# Shaping a minibinder against a DKNYY family protein

A tyrosine on a target loop stood out at this site, touched by side chains from both a loop and two helices of the starting binder. The target was a DKNYY family protein from Bacteroidales, possibly a single domain of it, and the binder was 65 residues long.

Target sequence: MEAIKKLNCHSAAESEKNNCHFWTDGKFVYYERNNVPLKNAHPEQMRCWKNFAYDDKRVFLQNMLMRGVSPAGFMILNDAFVKTDSHVITESGRVRINSDSIIQTLDDGAWYGDFDLFPRGYIRIDNSIWYHAHYKGLIKLTSVNINHFISLQDGVLGIDDKRVYAFGKIVAGASAKDFRKIVDSIYCGYYISNGKLFHERTMIREASIDMIHIPDVVLKARKGIRHLVCDNRYYSGEIEVSYEVFEKWLDDYK

Starting binder: MRVPLYNKKARRNFERAAEFLKEYYAAQGIDLSHKDPEQMLSNLPLLFRHLPPEKQEEFKRILYG

Modelled complex:
Amino acid sequence: MEAIKKLNCHSAAESEKNNCHFWTDGKFVYYERNNVPLKNAHPEQMRCWKNFAYDDKRVFLQNMLMRGVSPAGFMILNDAFVKTDSHVITESGRVRINSDSIIQTLDDGAWYGDFDLFPRGYIRIDNSIWYHAHYKGLIKLTSVNINHFISLQDGVLGIDDKRVYAFGKIVAGASAKDFRKIVDSIYCGYYISNGKLFHERTMIREASIDMIHIPDVVLKARKGIRHLVCDNRYYSGEIEVSYEVFEKWLDDYK
Amino acid sequence: MRVPLYNKKARRNFERAAEFLKEYYAAQGIDLSHKDPEQMLSNLPLLFRHLPPEKQEEFKRILYG
Repeated sequence: MEAIKKLNCHSAAESEKNNCHFWTDGKFVYYERNNVPLKNAHPEQMRCWKNFAYDDKRVFLQNMLMRGVSPAGFMILNDAFVKTDSHVITESGRVRINSDSIIQTLDDGAWYGDFDLFPRGYIRIDNSIWYHAHYKGLIKLTSVNINHFISLQDGVLGIDDKRVYAFGKIVAGASAKDFRKIVDSIYCGYYISNGKLFHERTMIREASIDMIHIPDVVLKARKGIRHLVCDNRYYSGEIEVSYEVFEKWLDDYK
Repeated sequence: MRVPLYNKKARRNFERAAEFLKEYYAAQGIDLSHKDPEQMLSNLPLLFRHLPPEKQEEFKRILYG
């Protein structure tokens, strides 16, 4: 995980290739190719990390001022979560905190999918568990047994003593008591629970482990395990496809 | 590939781009109709990668327009 840096980038093109996606002409601060400058940003005092920037007064996400968020205490927690003295924040959400709030990351905040890493993960904030969903934002988990909850470190799945969660939501039809990942790997979002095969949040079909085969080329690739055969049916992710499509799409692993 | 989600326009663009994918794949016999935007985003690398080049360009025009 790369550190917070003083703003030291002087063109949009440079910022797109940098871990800090901001740049300055000395007078204004910009986010990549967005031609609207950061409102009232102080370039001399600007620090940044990926899509976040802050100066002595303000916090910005991309080119937008995060109104009401204090820059004091700005700290990277992991790939998905940042805190300041006033909030825990992500690229798509925020939760107000105070100085005595208990904050505990439950994973590294990253999703290990095919080719792109998206910030995604679980965090405890006081007596609640939250998930950063890249589209939906921060989702507070419902009905979770906080003391038994763990992240499965894959950026999607979590589990307590009763329930399986995916993307911060209860997986209907799944149970923690008979949960088993098809492959014990952060790359794998396939599991069996209650006699059913799931991928992430989607129930695929009735299944048992002996019906399931993952091609060796997929297992060996060290990237998202998204191809599976179950009872002579072919799946890419949770999507049933023809054998011809399955074989063609296996080229992604070669 | 970067998916802009930072404002309402960007989110609407993604929602339209996701519907474009659902329509393309439905014509191929692959049913994505029940997937919400988070699930479409999770599957995006796979779904985009297997579009023909002209459809990849059309997807980008929708997403980044």

All structures and binding outcomes here were computed, and none was checked by experiment. Each mutant was made from the best binder so far, the incumbent.

## 1. Leucine 5 to valine, proline 37 to alanine

Computed binding went down sharply when leucine 5 was changed to valine and proline 37 to alanine. Binder Leu5 had rested against target His134 and Tyr135, and binder Pro37 against the same tyrosine. Smaller side chains may have left that loop poorly covered, but the mutant could not be placed reliably, and neither mutation could be blamed alone. The starting design remained the incumbent.

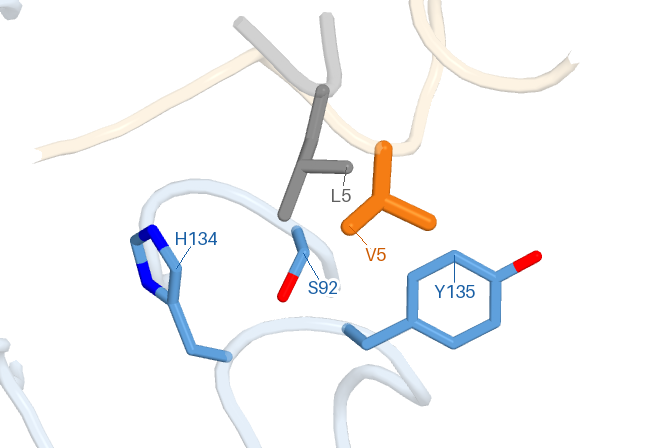
Leucine 5 to valine, laid onto the earlier pose, with the old side chain gray, the new one orange and target Ser92, His134 and Tyr135 blue. Throughout, dashed lines are the polar contacts of just the one model drawn; a bond that most other predictions lack is treated as absent in the text.

## 2. Glutamate 38 to aspartate, arginine 49 to valine

Changing glutamate 38 to aspartate and arginine 49 to valine left computed binding about level. The shorter acid lost the salt bridge to target Arg120 but still hydrogen-bonded to the backbone of target His134 and Tyr135, which perhaps sufficed. Binder Val49 gave up a salt bridge to target Asp252. Neither mutation was kept.

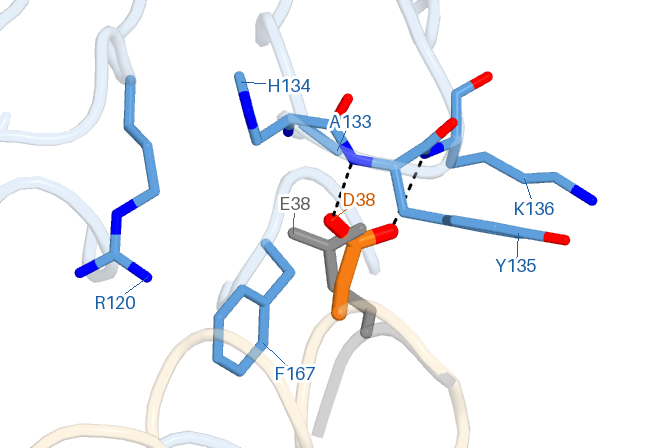
Glutamate 38 to aspartate, with target Arg120, His134, Tyr135 and Phe167.

## 3. Glutamate 38 to phenylalanine, serine 42 to proline

Glutamate 38 to phenylalanine, paired with serine 42 to proline, sent computed binding far down. Both original residues lay in the binder's second helix and touched target Phe167. No dependable pose emerged, and the pair was discarded. A phenyl ring cannot replace an acid's hydrogen bonds, and proline can distort a helix, so either could have been responsible.

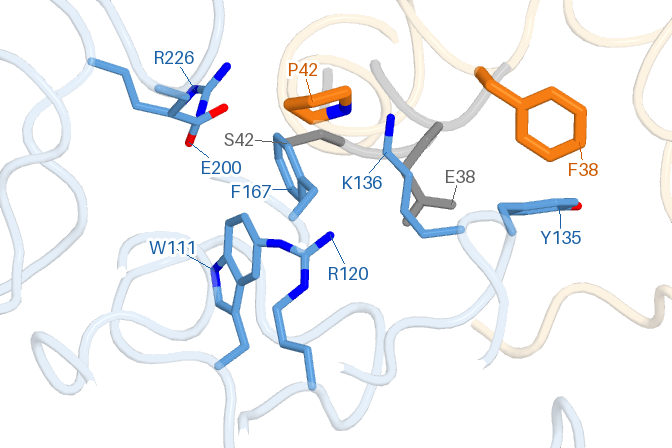
Glutamate 38 to phenylalanine and serine 42 to proline, with target Trp111, Arg120, Tyr135 and Phe167.

## 4. Glutamate 15 to phenylalanine, isoleucine 30 to serine

With glutamate 15 changed to phenylalanine and isoleucine 30 to serine, computed binding went down steeply. In the binder's first helix, Phe15 only grazed target Tyr135, to which glutamate had hydrogen-bonded. Target Trp249 lost its packing with both binder loop residue 30 and binder Tyr25. Weakening two aromatic patches at once probably explained the fall, and the incumbent stayed.

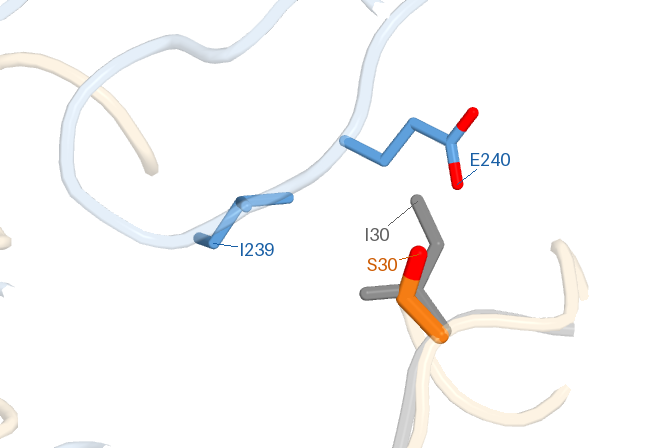
Isoleucine 30 to serine near target Ile239 and Glu240, with the old binder laid onto the new pose.

## 5. Proline 45 to glycine

Proline 45 to glycine made computed binding go up. The proline, in the binder's second helix, had scarcely reached target Asp114, whereas glycine formed a backbone hydrogen bond with it. Glycine has the amide hydrogen that proline lacks, and more freedom, either of which may have improved the fit. Binder His34 also gained contact with target Glu238 and Ile239, and binder Ser42 with target Trp111. This mutant became the incumbent.

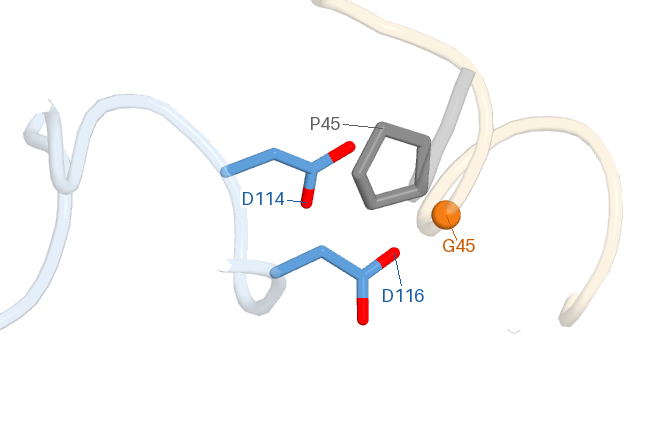
Proline 45 to glycine beside target Asp114 and Asp116.

## 6. Glutamate 15 to methionine, aspartate 36 to glutamate

Computed binding went down on changing glutamate 15 to methionine and aspartate 36 to glutamate. The longer loop acid kept its salt bridge to target Arg201 and added one to target Lys169. However, binder Met15 made no lasting contact, and binder Leu5 left target His134 and Tyr135 for Gln62. The added bridge apparently did not offset these changes, and both mutations were dropped.

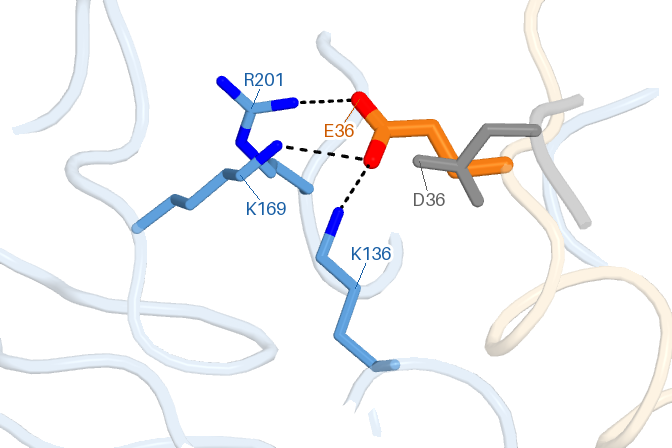
Aspartate 36 to glutamate among target Lys136, Lys169 and Arg201.

## 7. Leucine 41 to glutamine

The single mutation of leucine 41 to glutamine brought computed binding down. From the second helix, leucine had nestled against target Phe118, His134 and Tyr135, of which glutamine retained only Phe118. Binder Glu38 also lost its packing against target Tyr135. A polar amide seemed a poor match for this cluster of rings, and leucine was retained.

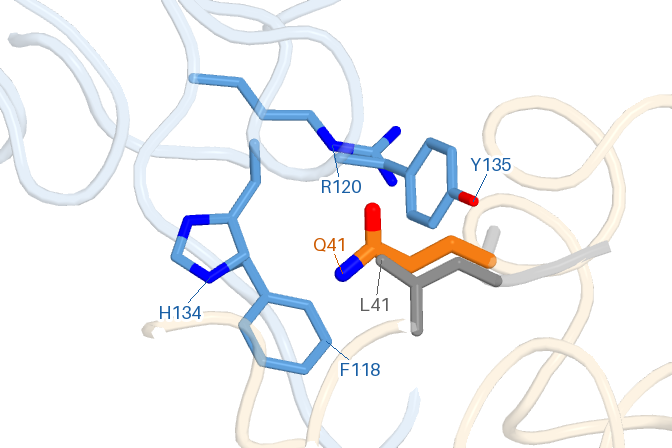
Leucine 41 to glutamine, with target Phe118, Arg120, His134 and Tyr135.

## 8. Tyrosine 6 to alanine

Tyrosine 6 to alanine left computed binding essentially unchanged. The ring, on the binder's opening loop, had leaned on target Gln62, which alanine hardly reached. That packing evidently contributed little in this design. The incumbent stood.

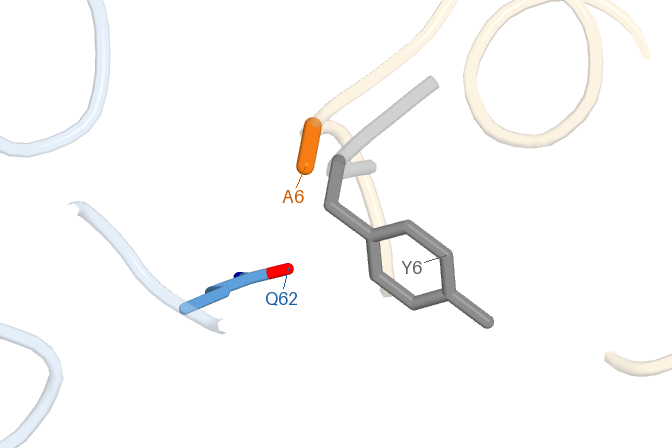
Tyrosine 6 to alanine next to target Gln62.

## 9. Methionine 1 to tyrosine, glutamate 38 to tyrosine

Computed binding went far down after methionine 1 and glutamate 38 were each changed to tyrosine. Binder Met1 had merely brushed target Asp116, while binder Glu38 had engaged target Arg120 and the backbone from His134 to Lys136. Replacing the acid with a bulky ring was the likelier cause, although the mutant gave no trustworthy pose to confirm it. It was set aside.

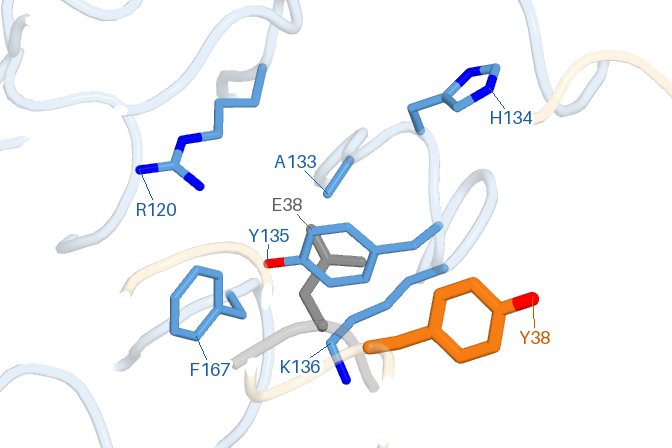
Glutamate 38 to tyrosine, with target Arg120, Ala133 through Lys136, and Phe167.

## 10. Methionine 1 to asparagine, isoleucine 30 to glycine

Together, methionine 1 to asparagine and isoleucine 30 to glycine drove computed binding down heavily. Binder Ile30 had covered target Val245 and Trp249, which glycine has no side chain to do. This echoed mutant 4, but again a second mutation was present, and here the pose was uncertain. Neither was carried forward.

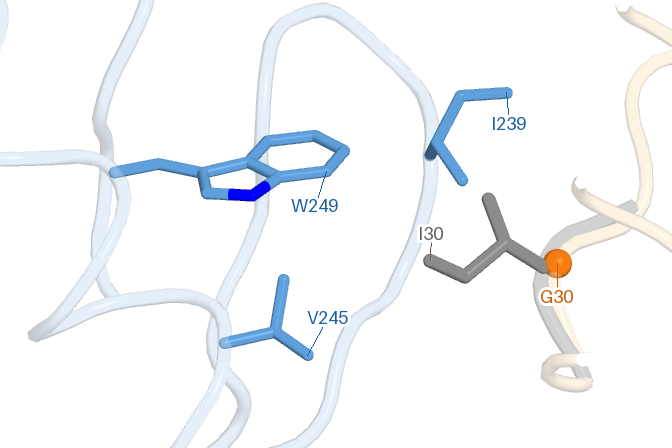
Isoleucine 30 to glycine, laid onto the earlier pose, near target Ile239, Val245 and Trp249.

## 11. Leucine 5 to alanine, leucine 32 to methionine

Computed binding went up with leucine 5 to alanine and leucine 32 to methionine. Binder Met32, in the loop between the helices, met target Ile239 as leucine had. The opening loop changed partners: binder Ala5 lay against target Gln62, and binder Pro4 and Tyr6 gained backbone hydrogen bonds to target His134 and Gln62, respectively. Binder Glu15 meanwhile lost its hold on target Tyr135. Both mutations entered the incumbent, their separate contributions unresolved.

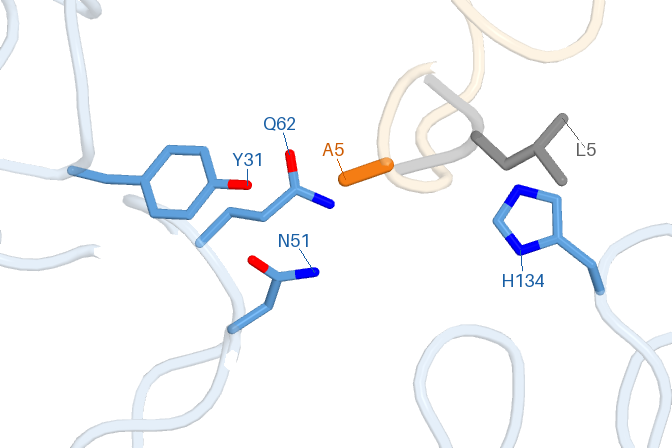
Leucine 5 to alanine near target Tyr31, Asn51, Gln62 and His134, with the old binder laid onto the new pose.

## 12. Methionine 32 to leucine

When methionine 32 was returned to leucine, computed binding went down, isolating a benefit of methionine in this background. Both side chains touched target Ile239, so that contact did not explain the difference. Among other shifts, binder Lys35 left target Ile239 and binder Arg2 lost its salt bridge to target Glu32. The more flexible methionine may have seated the binder better, and it stayed.

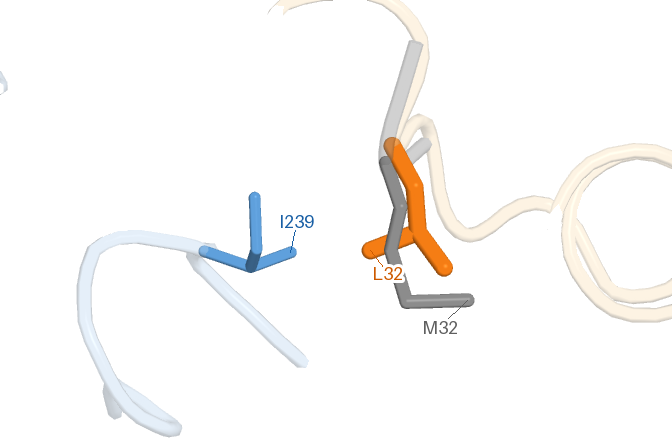
Methionine 32 to leucine beside target Ile239.

## 13. Tyrosine 6 to leucine, asparagine 7 to threonine

Tyrosine 6 to leucine, combined with asparagine 7 to threonine, took computed binding down. Binder Leu6 found packing against target Ser92, His134 and Tyr135, but both mutated positions lost hydrogen bonds to target Gln62, as did binder Pro4 to target His134. Those polar links may have mattered more than the contacts gained. The incumbent was unchanged.

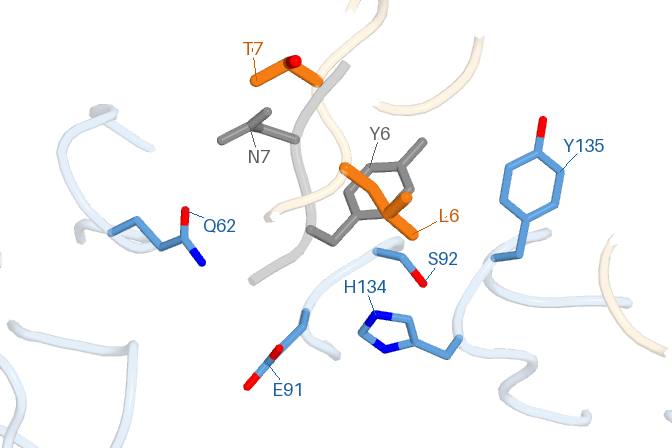
Tyrosine 6 to leucine and asparagine 7 to threonine, with target Gln62, Ser92, His134 and Tyr135.

## 14. Phenylalanine 14 to serine, tyrosine 25 to methionine

Computed binding went down markedly with phenylalanine 14 to serine and tyrosine 25 to methionine, both in the first helix. Binder Ser14 still touched target Tyr135, though with a much smaller side chain. Binder Met25 made no stable contact where tyrosine had met target Trp249, and binder Ile30 came away from target Val245 and Trp249. Losing either ring could have been costly, and the mutant was rejected.

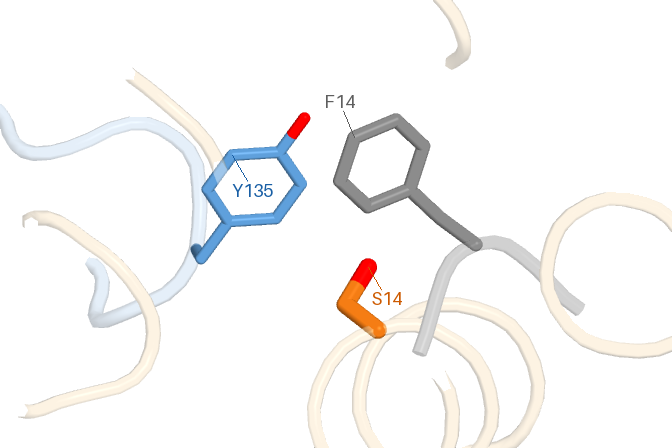
Phenylalanine 14 to serine beside target Tyr135.

## 15. Alanine 5 to leucine, lysine 35 to leucine

On changing alanine 5 to leucine and lysine 35 to leucine, computed binding went up. Binder Leu5 returned to target His134 and Tyr135, and binder Glu15 regained its hydrogen bond to that tyrosine, while the backbone bonds from binder Pro4 and Tyr6 disappeared. In the connecting loop, binder Leu35 exchanged a salt bridge with target Glu238 for packing against it and still touched target Ile239. Better nonpolar coverage was a plausible reason, though neither mutation was tested alone. Both were kept.

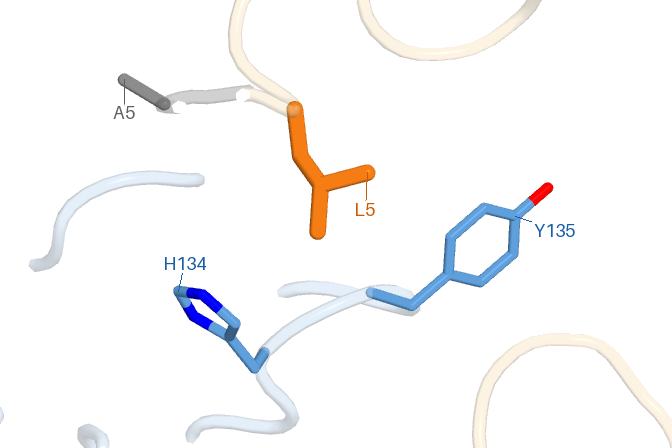
Alanine 5 to leucine at target His134 and Tyr135, with the old binder laid onto the new pose.

## The resulting design

Mutant 15 was the best overall, with a confidently predicted interface and computed binding far above the start. Its net mutations were leucine 32 to methionine, lysine 35 to leucine and proline 45 to glycine.

Final binder: MRVPLYNKKARRNFERAAEFLKEYYAAQGIDMSHLDPEQMLSNLGLLFRHLPPEKQEEFKRILYG

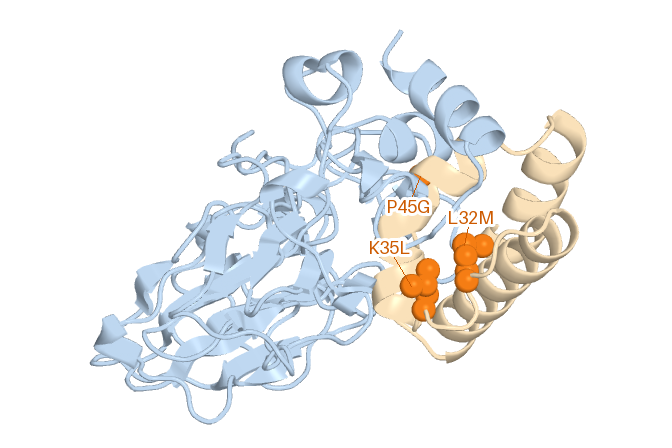
The final complex, with the target pale blue, the binder pale orange and side chains that differ from the start as orange spheres.

## What the target wanted

Around target Tyr135, the predictions favored nonpolar packing together with an acid that could reach the loop's backbone. Binder Leu41 was preferred to glutamine, and Leu5, Phe14 and Pro37 completed the packing, although alanine at 5 was tolerated. Binder position 38 accommodated glutamate or aspartate, whereas aromatic residues there appeared only in double mutants with much lower computed binding.

At target Trp249, the predictions favored retaining the ring of binder Tyr25 and the hydrophobic bulk of Ile30, again on evidence from paired mutations. Near target Ile239 they favored methionine at binder position 32 and, less certainly, leucine at 35. Opposite target Asp114, they preferred glycine at binder position 45.

The side chains of binder Tyr6 and Arg49 seemed less important. The substitutions to avoid, as far as the predictions showed, were polar or tiny residues at the hydrophobic contacts of binder positions 14, 30 and 41, rings in place of the acid at 38, and proline at 45 and possibly 42.